Interviewer: The target is a bacterial GreA/GreB transcription elongation factor C-terminal domain-containing protein: MSRAFVKEDSDQPEHLPDRPLSPHPNYMTLEGHRRMQAQLQQCEQEITALKAGDDWAASTRLPALERDLRYYRARLKTAQVLEPASPAATSVRFGCSVHFVDERDNEHQFRIVGEDQADIAQGLLSWTSPLAKALLGRSLGDCVRWQRPAGDLEIEITAIDSGCLD

The starting binder is a nanobody, numbered sequentially along its chain: DVQLVESGGGVVQPGGSLRLSCVASGYSVSNSYSGWYRQAPGKEREKVAHITKQLLTKYADSAKGRFTISRDESKNTVYLQMNSLRPEDTAAYYCRAFDLRRSEAYWGQGTLVTVSS

Structure prediction before any mutation:
């Protein structure tokens, strides 16, 4: 056997463990589903380009890209695309936009979306979050307790829309 | 460009009435969460009333039973009818709206109400 042995000073993992898959149903909005399809395609294209090249530095990205590819494929395989069926929403459902005020008179607006689409800074709230769980099934005018690490707030639901944007 | 323009303030005797108007432009009041706030000299601004997109109303304790918030969609205007006015109602009154389409809040410039004996 020659001097070919595992490099001890390499920090690159040869195979990264799978990203965890959520145990919840895999709901997606139509936009969220389209975005993940695009992420998959971009990931496939980058992997193909890296495998075709001879760049050793670029090949260090392959394990993370392949882990992400496995994640996207698994998520798209189980995806259930949901959009609100009625434009006149009377209760909070997946895909709805919800406006509410808290007891300090701060106003909040979120769209309830799938776990992979969530982005609080963009007003996209995961349906599995504690806030979404407190809102789902509620009606206009309902008072709901918002449990937070910083302390609980009372909120009042002041608008529900089907989530359709013009 | 969104604008809220208040009017209807003035000087009134105790027990009198005033109706404040807040004319909106640049969005529809039918797709908004609207309210009236007031600030007396030397005091913090306080909410007086609000009206939701679906016309549900809520009032501060100091206004309950005397003030009525309402909305006229044909004139794109939010009103505050103030009855049984008291000297402690003296303040600058401000319209605030949250435009549900843009997800943004706006303030009016204010209108002064003086209740003096």
């Amino acid at each position: 056997m020659s001097r070919a042995f595992v490099k001890e000073d390499s920090d690159q993992p040869e195979h990264l463990p799978d990203r965890p898959l959520s145990p919840h149903p895999n709901y997606m909005t139509l936009e969220g589903h389209r975005r993940m399809q695009a992420q998959l395609q971009q990931c496939e294209q980058e992997i193909t380009a890296l495998k075709a090249g001879d760049d050793w530095a670029a090949s260090t990205r392959l394990p993370a890209l392949e882990r992400d590819l496995r994640y996207y494929r698994a998520r798209l395989k189980t995806a259930q695309v949901l959009e609100p069926a009625s434009p006149a929403a009377t209760s909070v459902r997946f895909g709805c936009s919800v406006h509410f005020v808290d007891e300090r008179d701060n106003e909040h607006q979120f769209r309830i979306v799938g776990e992979d689409q969530a982005d609080i800074a963009q007003g996209l709230l995961s349906w599995t979050s504690p806030l979404a769980k407190a809102l789902l099934g509620r009606s206009l005018g309902d008072c709901v307790r918002w449990q937070r690490p910083a302390g609980d707030l009372e909120i009042e639901i002041t608008a529900i829309d089907s989530g359709c944007l013009d | 460009d969104v604008q809220l323009v208040e009017s209807g303030g003035g000087v009134v005797q105790p027990g009198g009435s005033l109706r404040l108007s807040c004319v909106a432009s640049g969005y529809s009041v039918s797709n908004s969460y609207s309210g009236w706030y007031r600030q007396a000299p030397g005091k913090e601004r306080e909410k007086v009333a609000h009206i939701t997109k679906q016309l549900l109303t809520k009032y501060a304790d100091s206004a309950k039973g005397r003030f009525t918030i309402s909305r006229d969609e044909s004139k794109n205007t939010v009103y505050l009818q103030m009855n049984s006015l008291r000297p402690e109602d003296t303040a600058a009154y401000y319209c605030r709206a949250f435009d549900l389409r843009r997800s943004e809040a706006y303030w009016g410039q204010g209108t002064l109400v003086t209740v003096s004996s």

Where do they meet?

Designer: Mainly on the target's strands, around H99, V101, D105, E107, Q109 and E156 to I160, with L140 in a nearby loop. All three of the binder's CDR loops take part, as does framework residue K47. The structures and outcomes here come from computer prediction, so real binding may differ.

Interviewer: What does the first trial, L56Y in CDR2, do?

Designer: Predicted affinity falls sharply. The leucine only grazes the target's L140 and G141, and with tyrosine the binder has no reliable placement. Such slight contacts don't explain the loss. The starting design stays.

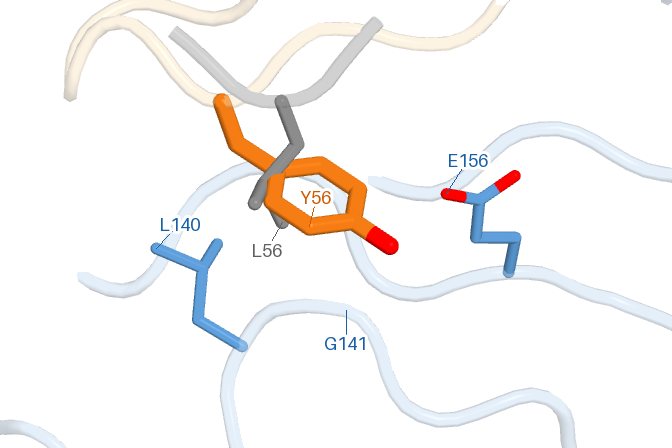
L56Y near the target's L140, G141 and E156, with the old side chain gray, the new one orange and target residues blue. Only one of the repeated predictions is pictured each time, with dashes for its possible hydrogen bonds; the text counts only contacts that most of the models share.

Interviewer: And Q54F, in the same loop?

Designer: It is predicted to be very damaging. Glutamine rests against the target's L140, while the phenylalanine variant yields no dependable complex. A ring could suit a leucine neighbor, but this one removes the side chain's ability to hydrogen bond, which may matter.

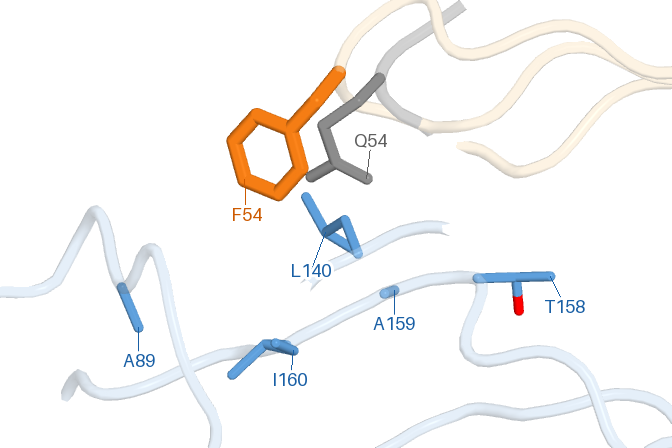
Q54F with the target's L140, T158, A159 and I160.

Interviewer: What about Y33L/K53S?

Designer: Predicted affinity drops steeply. Y33, in CDR1, lies across the target's H99, V101, E107 and T158, and K53, in CDR2, forms a salt bridge with its D161. With both the ring and the charge gone, the binding mode is uncertain. Either edit could be responsible.

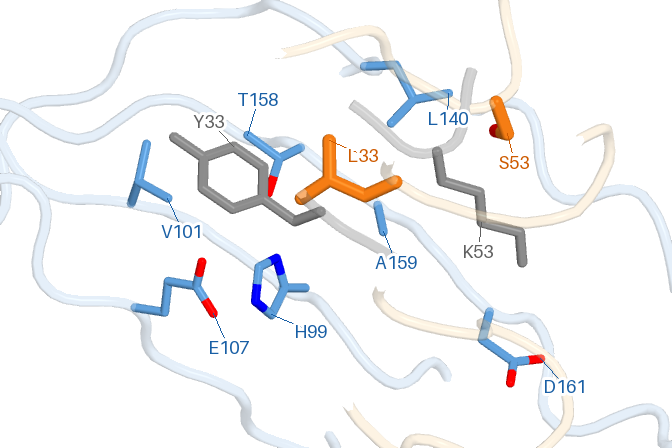
Y33L/K53S with the target's H99, V101, E107, T158 and D161.

Interviewer: How does Y33F/Q54K fare?

Designer: This pair is also predicted to be highly damaging. Position 33 keeps its ring over the strands but loses the hydroxyl, and position 54 brings a charge toward the target's hydrophobic L140. No convincing complex emerges, and the two effects can't be separated.

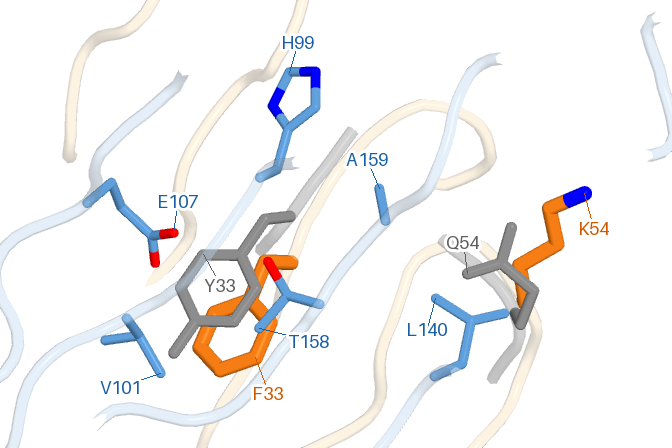
Y33F/Q54K with the target's H99, V101, E107, L140 and T158.

Interviewer: What happens with S103T, in CDR3?

Designer: Predicted affinity falls, though less drastically. Serine hydrogen bonds to the target's Q109. Threonine keeps a hydroxyl, yet the binder's placement becomes uncertain. Its branch next to the backbone may be awkward here, but the contacts don't show that.

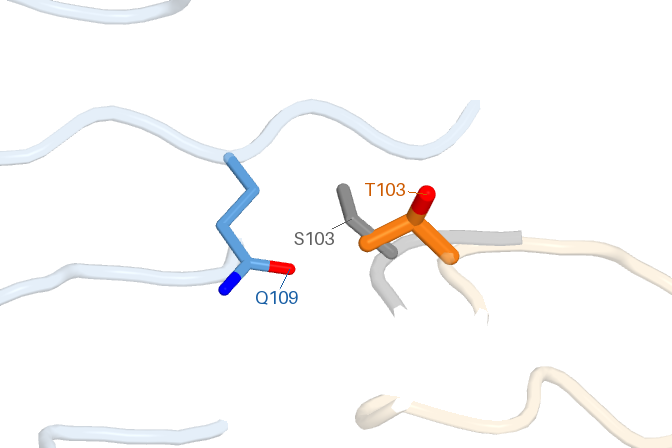
S103T beside the target's Q109.

Interviewer: And F98W/A105G, both in CDR3?

Designer: Predicted affinity rises greatly, making this the best design so far. Tryptophan keeps phenylalanine's contacts with the target's H99, E107 and Q109, and adds a hydrogen bond to Q109. A broad ring with an NH donor plausibly suits this polar patch. The binder's A105 only brushed E107, and glycine makes no lasting contact. Tryptophan offers the more visible explanation, but neither edit is isolated. Both carry forward.

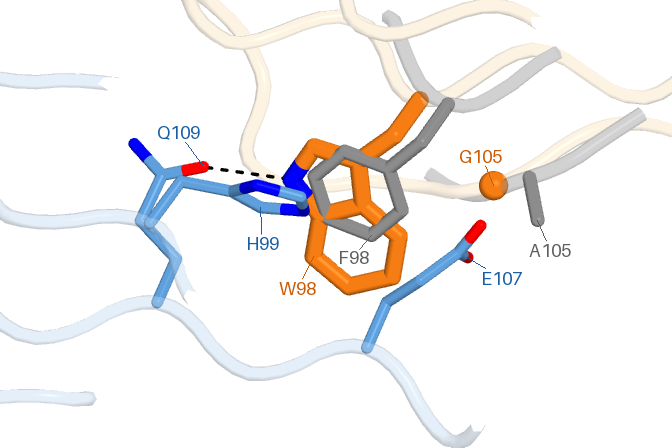
F98W/A105G with the target's H99, E107 and Q109.

Interviewer: On that design, what does T52L/Q54Y do?

Designer: It is predicted to be severely damaging. In CDR2, T52 sits against the target's T158 and Q54 against its L140. With both side chains enlarged, the binder finds no reliable position, and this trial alone can't say which edit is responsible.

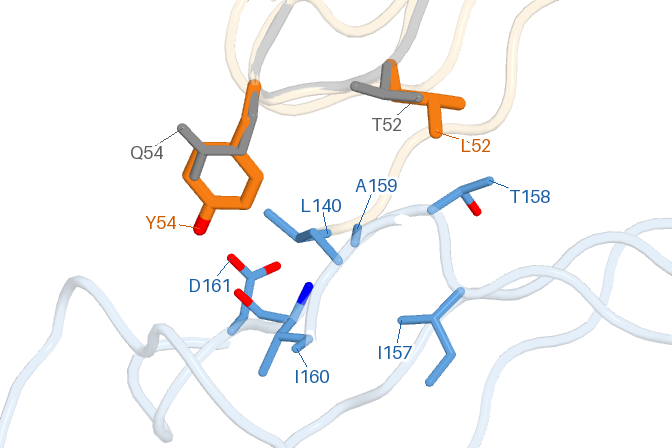
T52L/Q54Y laid onto the earlier design's pose, with the target's L140, T158, A159 and I160.

Interviewer: What about N31R/L100K?

Designer: A large fall in predicted affinity follows. N31, in CDR1, only skims the target's D161. L100, in CDR3, nestles against H99 and A159 while its backbone hydrogen bonds to Q109. The variant has no trustworthy pose. A charge may be unwelcome where leucine fits, though the arginine could contribute too.

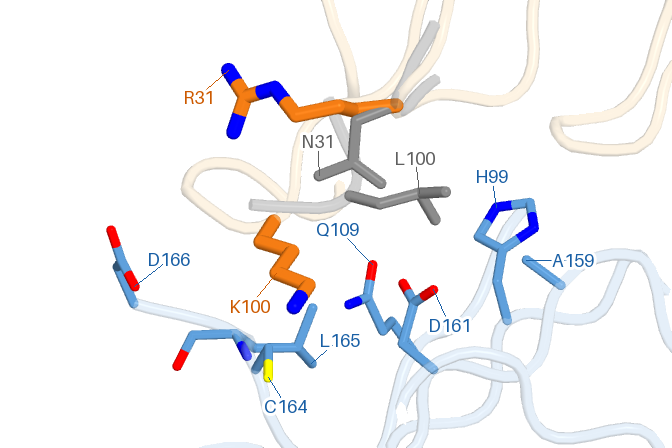
N31R/L100K laid onto the earlier design's pose, with the target's H99, Q109, A159 and D161.

Interviewer: And Y33W/L100I?

Designer: Predicted affinity again falls a long way, with no well-defined complex. Position 33 stays aromatic and position 100 hydrophobic, but the ring grows and the branch moves. Both original residues touch the target's H99, so shape may matter around it, at either position or both.

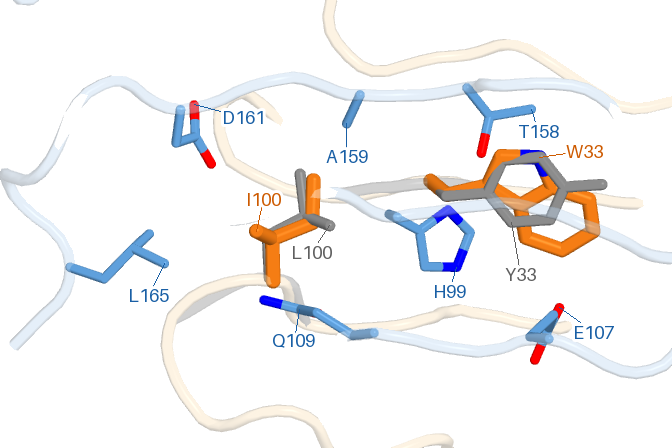
Y33W/L100I laid onto the earlier design's pose, with the target's H99, E107, T158 and A159.

Interviewer: How does K58E/L100D turn out?

Designer: The pair is predicted to be very damaging, and the binding mode is unresolved. In the best design so far, K58 of CDR2 forms a salt bridge with the target's E156, so glutamate would set like charges together. Aspartate replaces leucine's nonpolar contact with a short, charged group. Either could hurt.

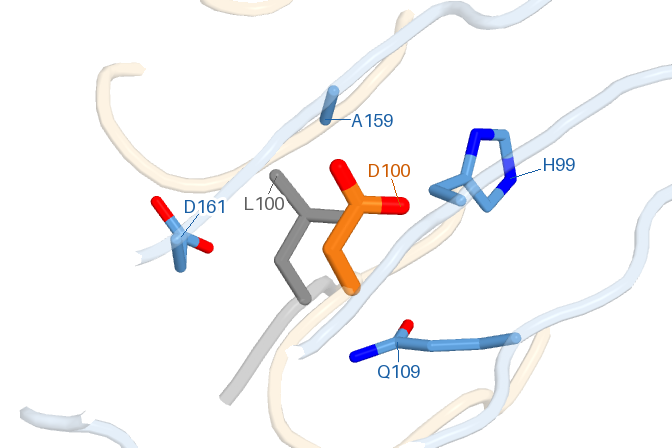
L100D laid onto the earlier design's pose, with the target's H99, Q109, A159 and D161.

Interviewer: What about L100R alone?

Designer: Predicted affinity falls heavily, and here position 100 is isolated. Although the target's acidic D161 and D166 are nearby, arginine gives no credible complex. I infer that leucine's compact fit against H99 and A159 matters more than a possible charge pair.

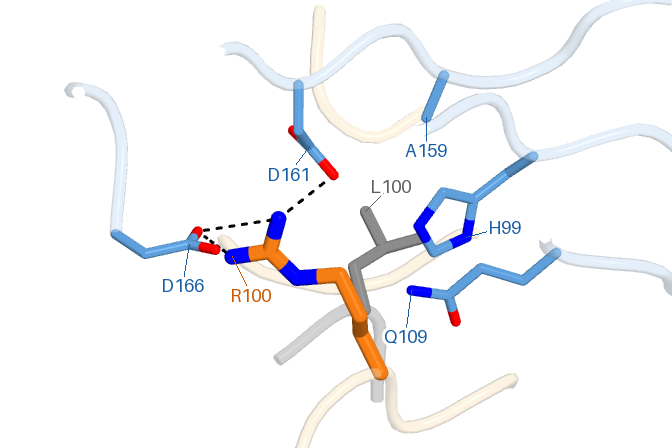
L100R with the target's H99, Q109, A159, D161 and D166.

Interviewer: And W98Q?

Designer: That is predicted to be highly damaging. Glutamine can donate a hydrogen bond, but it lacks the flat surface that tryptophan spreads over the target's H99, E107 and Q109, and the pose becomes unreliable. Since phenylalanine also supports a complex, the ring seems to be the important feature.

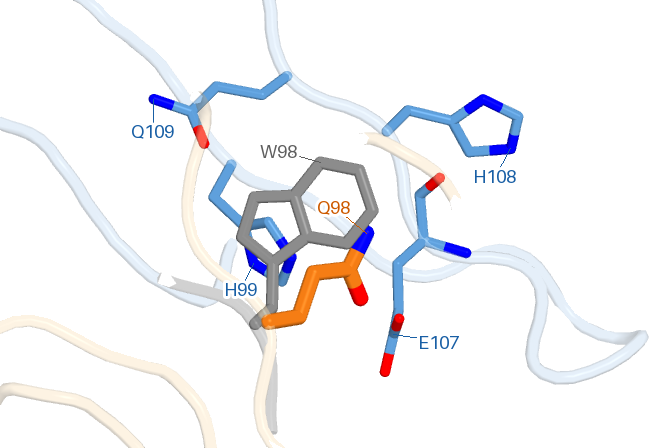
W98Q laid onto the earlier design's pose, with the target's H99, E107, H108 and Q109.

Interviewer: What does S103N do?

Designer: Predicted affinity drops sharply. Asparagine still touches the target's Q109 but loses serine's hydrogen bond, and the binder's W98 no longer lies against Q109. Elsewhere, the binder's H50 gains a hydrogen bond to the target's E156. The disturbance at W98 may be the costly part.

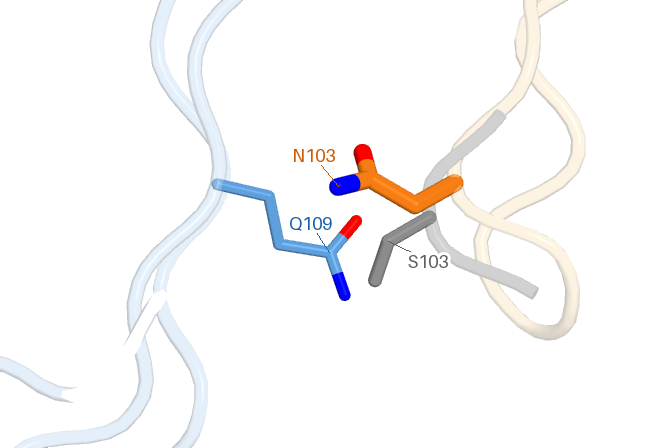
S103N beside the target's Q109.

Interviewer: And Q54Y by itself?

Designer: It is predicted to be advantageous, and it carries forward into a new best design so far. Tyrosine keeps the contact with the target's L140, extends to A159 and hydrogen bonds to the backbone of I160, although the binder's T52 eases away from T158.

A ring with a polar tip seems to suit hydrophobic side chains beside an accessible backbone. That could explain the contrast with Q54F, though that edit is made on the starting design. It also suggests that the loss with T52L/Q54Y comes from the leucine, alone or in combination.

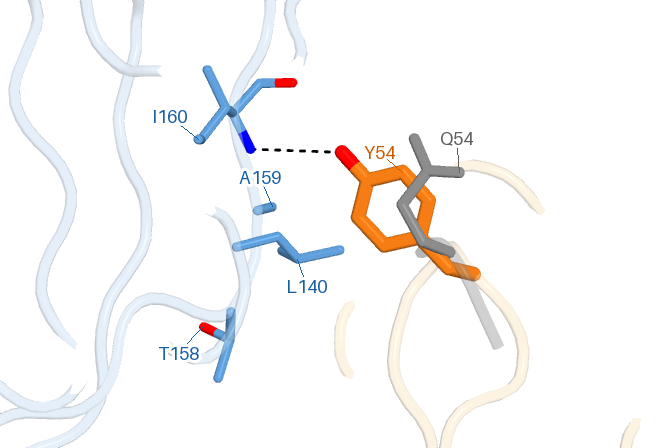
Q54Y with the target's L140, T158, A159 and I160.

Interviewer: What comes of K58N?

Designer: Predicted affinity is about unchanged. The salt bridge to the target's E156 disappears and asparagine finds no steady partner, so that bridge appears dispensable. This points toward L100D in the earlier pair, although reversing a charge is harsher than removing it. With no gain, K58 stays.

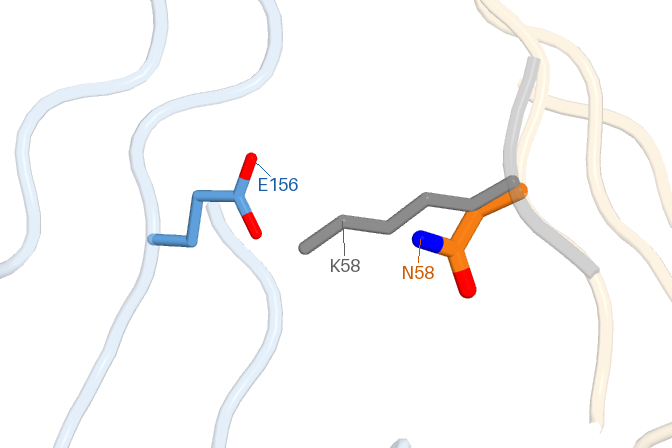
K58N near the target's E156.

Interviewer: And T52N/L56I?

Designer: This is predicted to be damaging, though not drastically. Position 52 grazes the target's T158 before and after, and position 56 has no lasting target contact either way. The contacts don't explain the decline, and neither edit is kept.

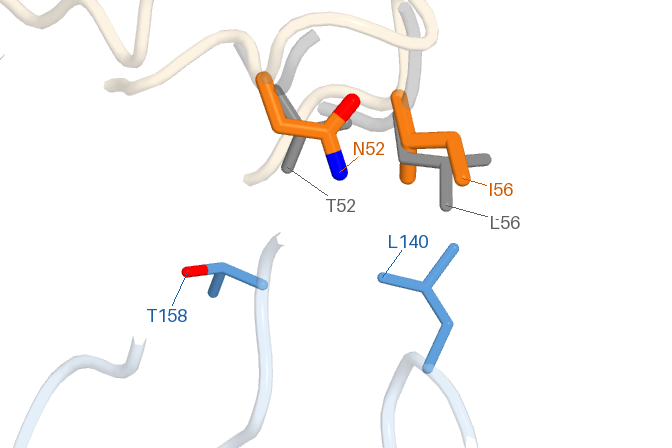
T52N/L56I with the target's L140 and T158.

Interviewer: What about S103M?

Designer: It is predicted to be tolerated, with no clear gain, so serine stays. Methionine gives up the hydrogen bond to the target's Q109 but still lies against it and reaches F110 and G123. The wider contact may compensate. The bond itself therefore looks replaceable, and a flexible, unbranched chain may fit where threonine and asparagine don't.

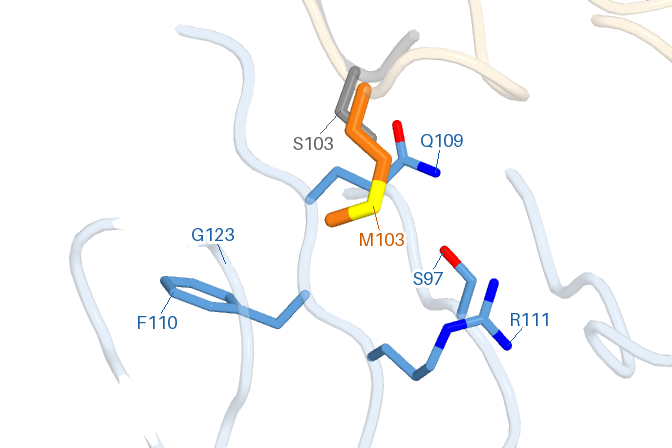
S103M with the target's Q109, F110 and G123.

Interviewer: Which design is best overall?

Designer: The one carrying Q54Y/F98W/A105G. Its predicted affinity is far above the start's, with moderate confidence in the modelled interface.

Its sequence is: DVQLVESGGGVVQPGGSLRLSCVASGYSVSNSYSGWYRQAPGKEREKVAHITKYLLTKYADSAKGRFTISRDESKNTVYLQMNSLRPEDTAAYYCRAWDLRRSEGYWGQGTLVTVSS

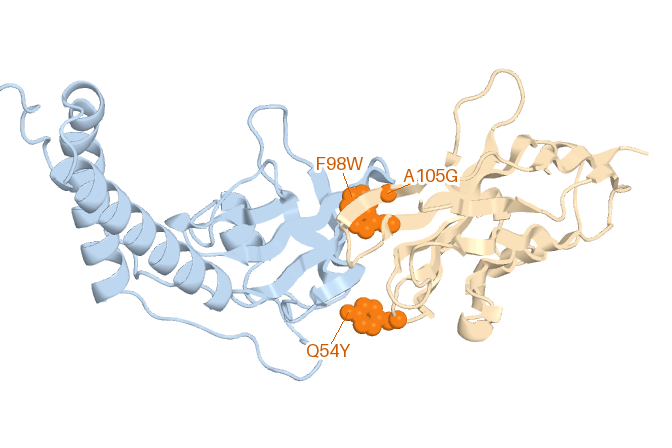
The whole final complex, with the target pale blue, the binder pale orange and side chains that differ from the start as orange spheres.

Interviewer: So what does this target want from a binder?

Designer: The predictions favor rings that can also hydrogen bond: tryptophan at binder position 98, over the target's H99, E107 and Q109, and tyrosine at 54, by L140, A159 and the I160 backbone. Glycine at 105 accompanies the tryptophan, its own contribution unknown. They also favor keeping L100 against H99 and A159, and Y33 across the strands, though Y33 is only ever changed in pairs. Position 103 accepts serine or methionine.

The binder's K47 and R96 form salt bridges with the target's D105 and E107, but their importance is untested, and K58's bridge to E156 appears optional. The predictions argue against a charge at 100, losing the ring at 98, phenylalanine at 54, and threonine or asparagine at 103. They also suggest leaving T52 and L56 as they are, however little these touch the target.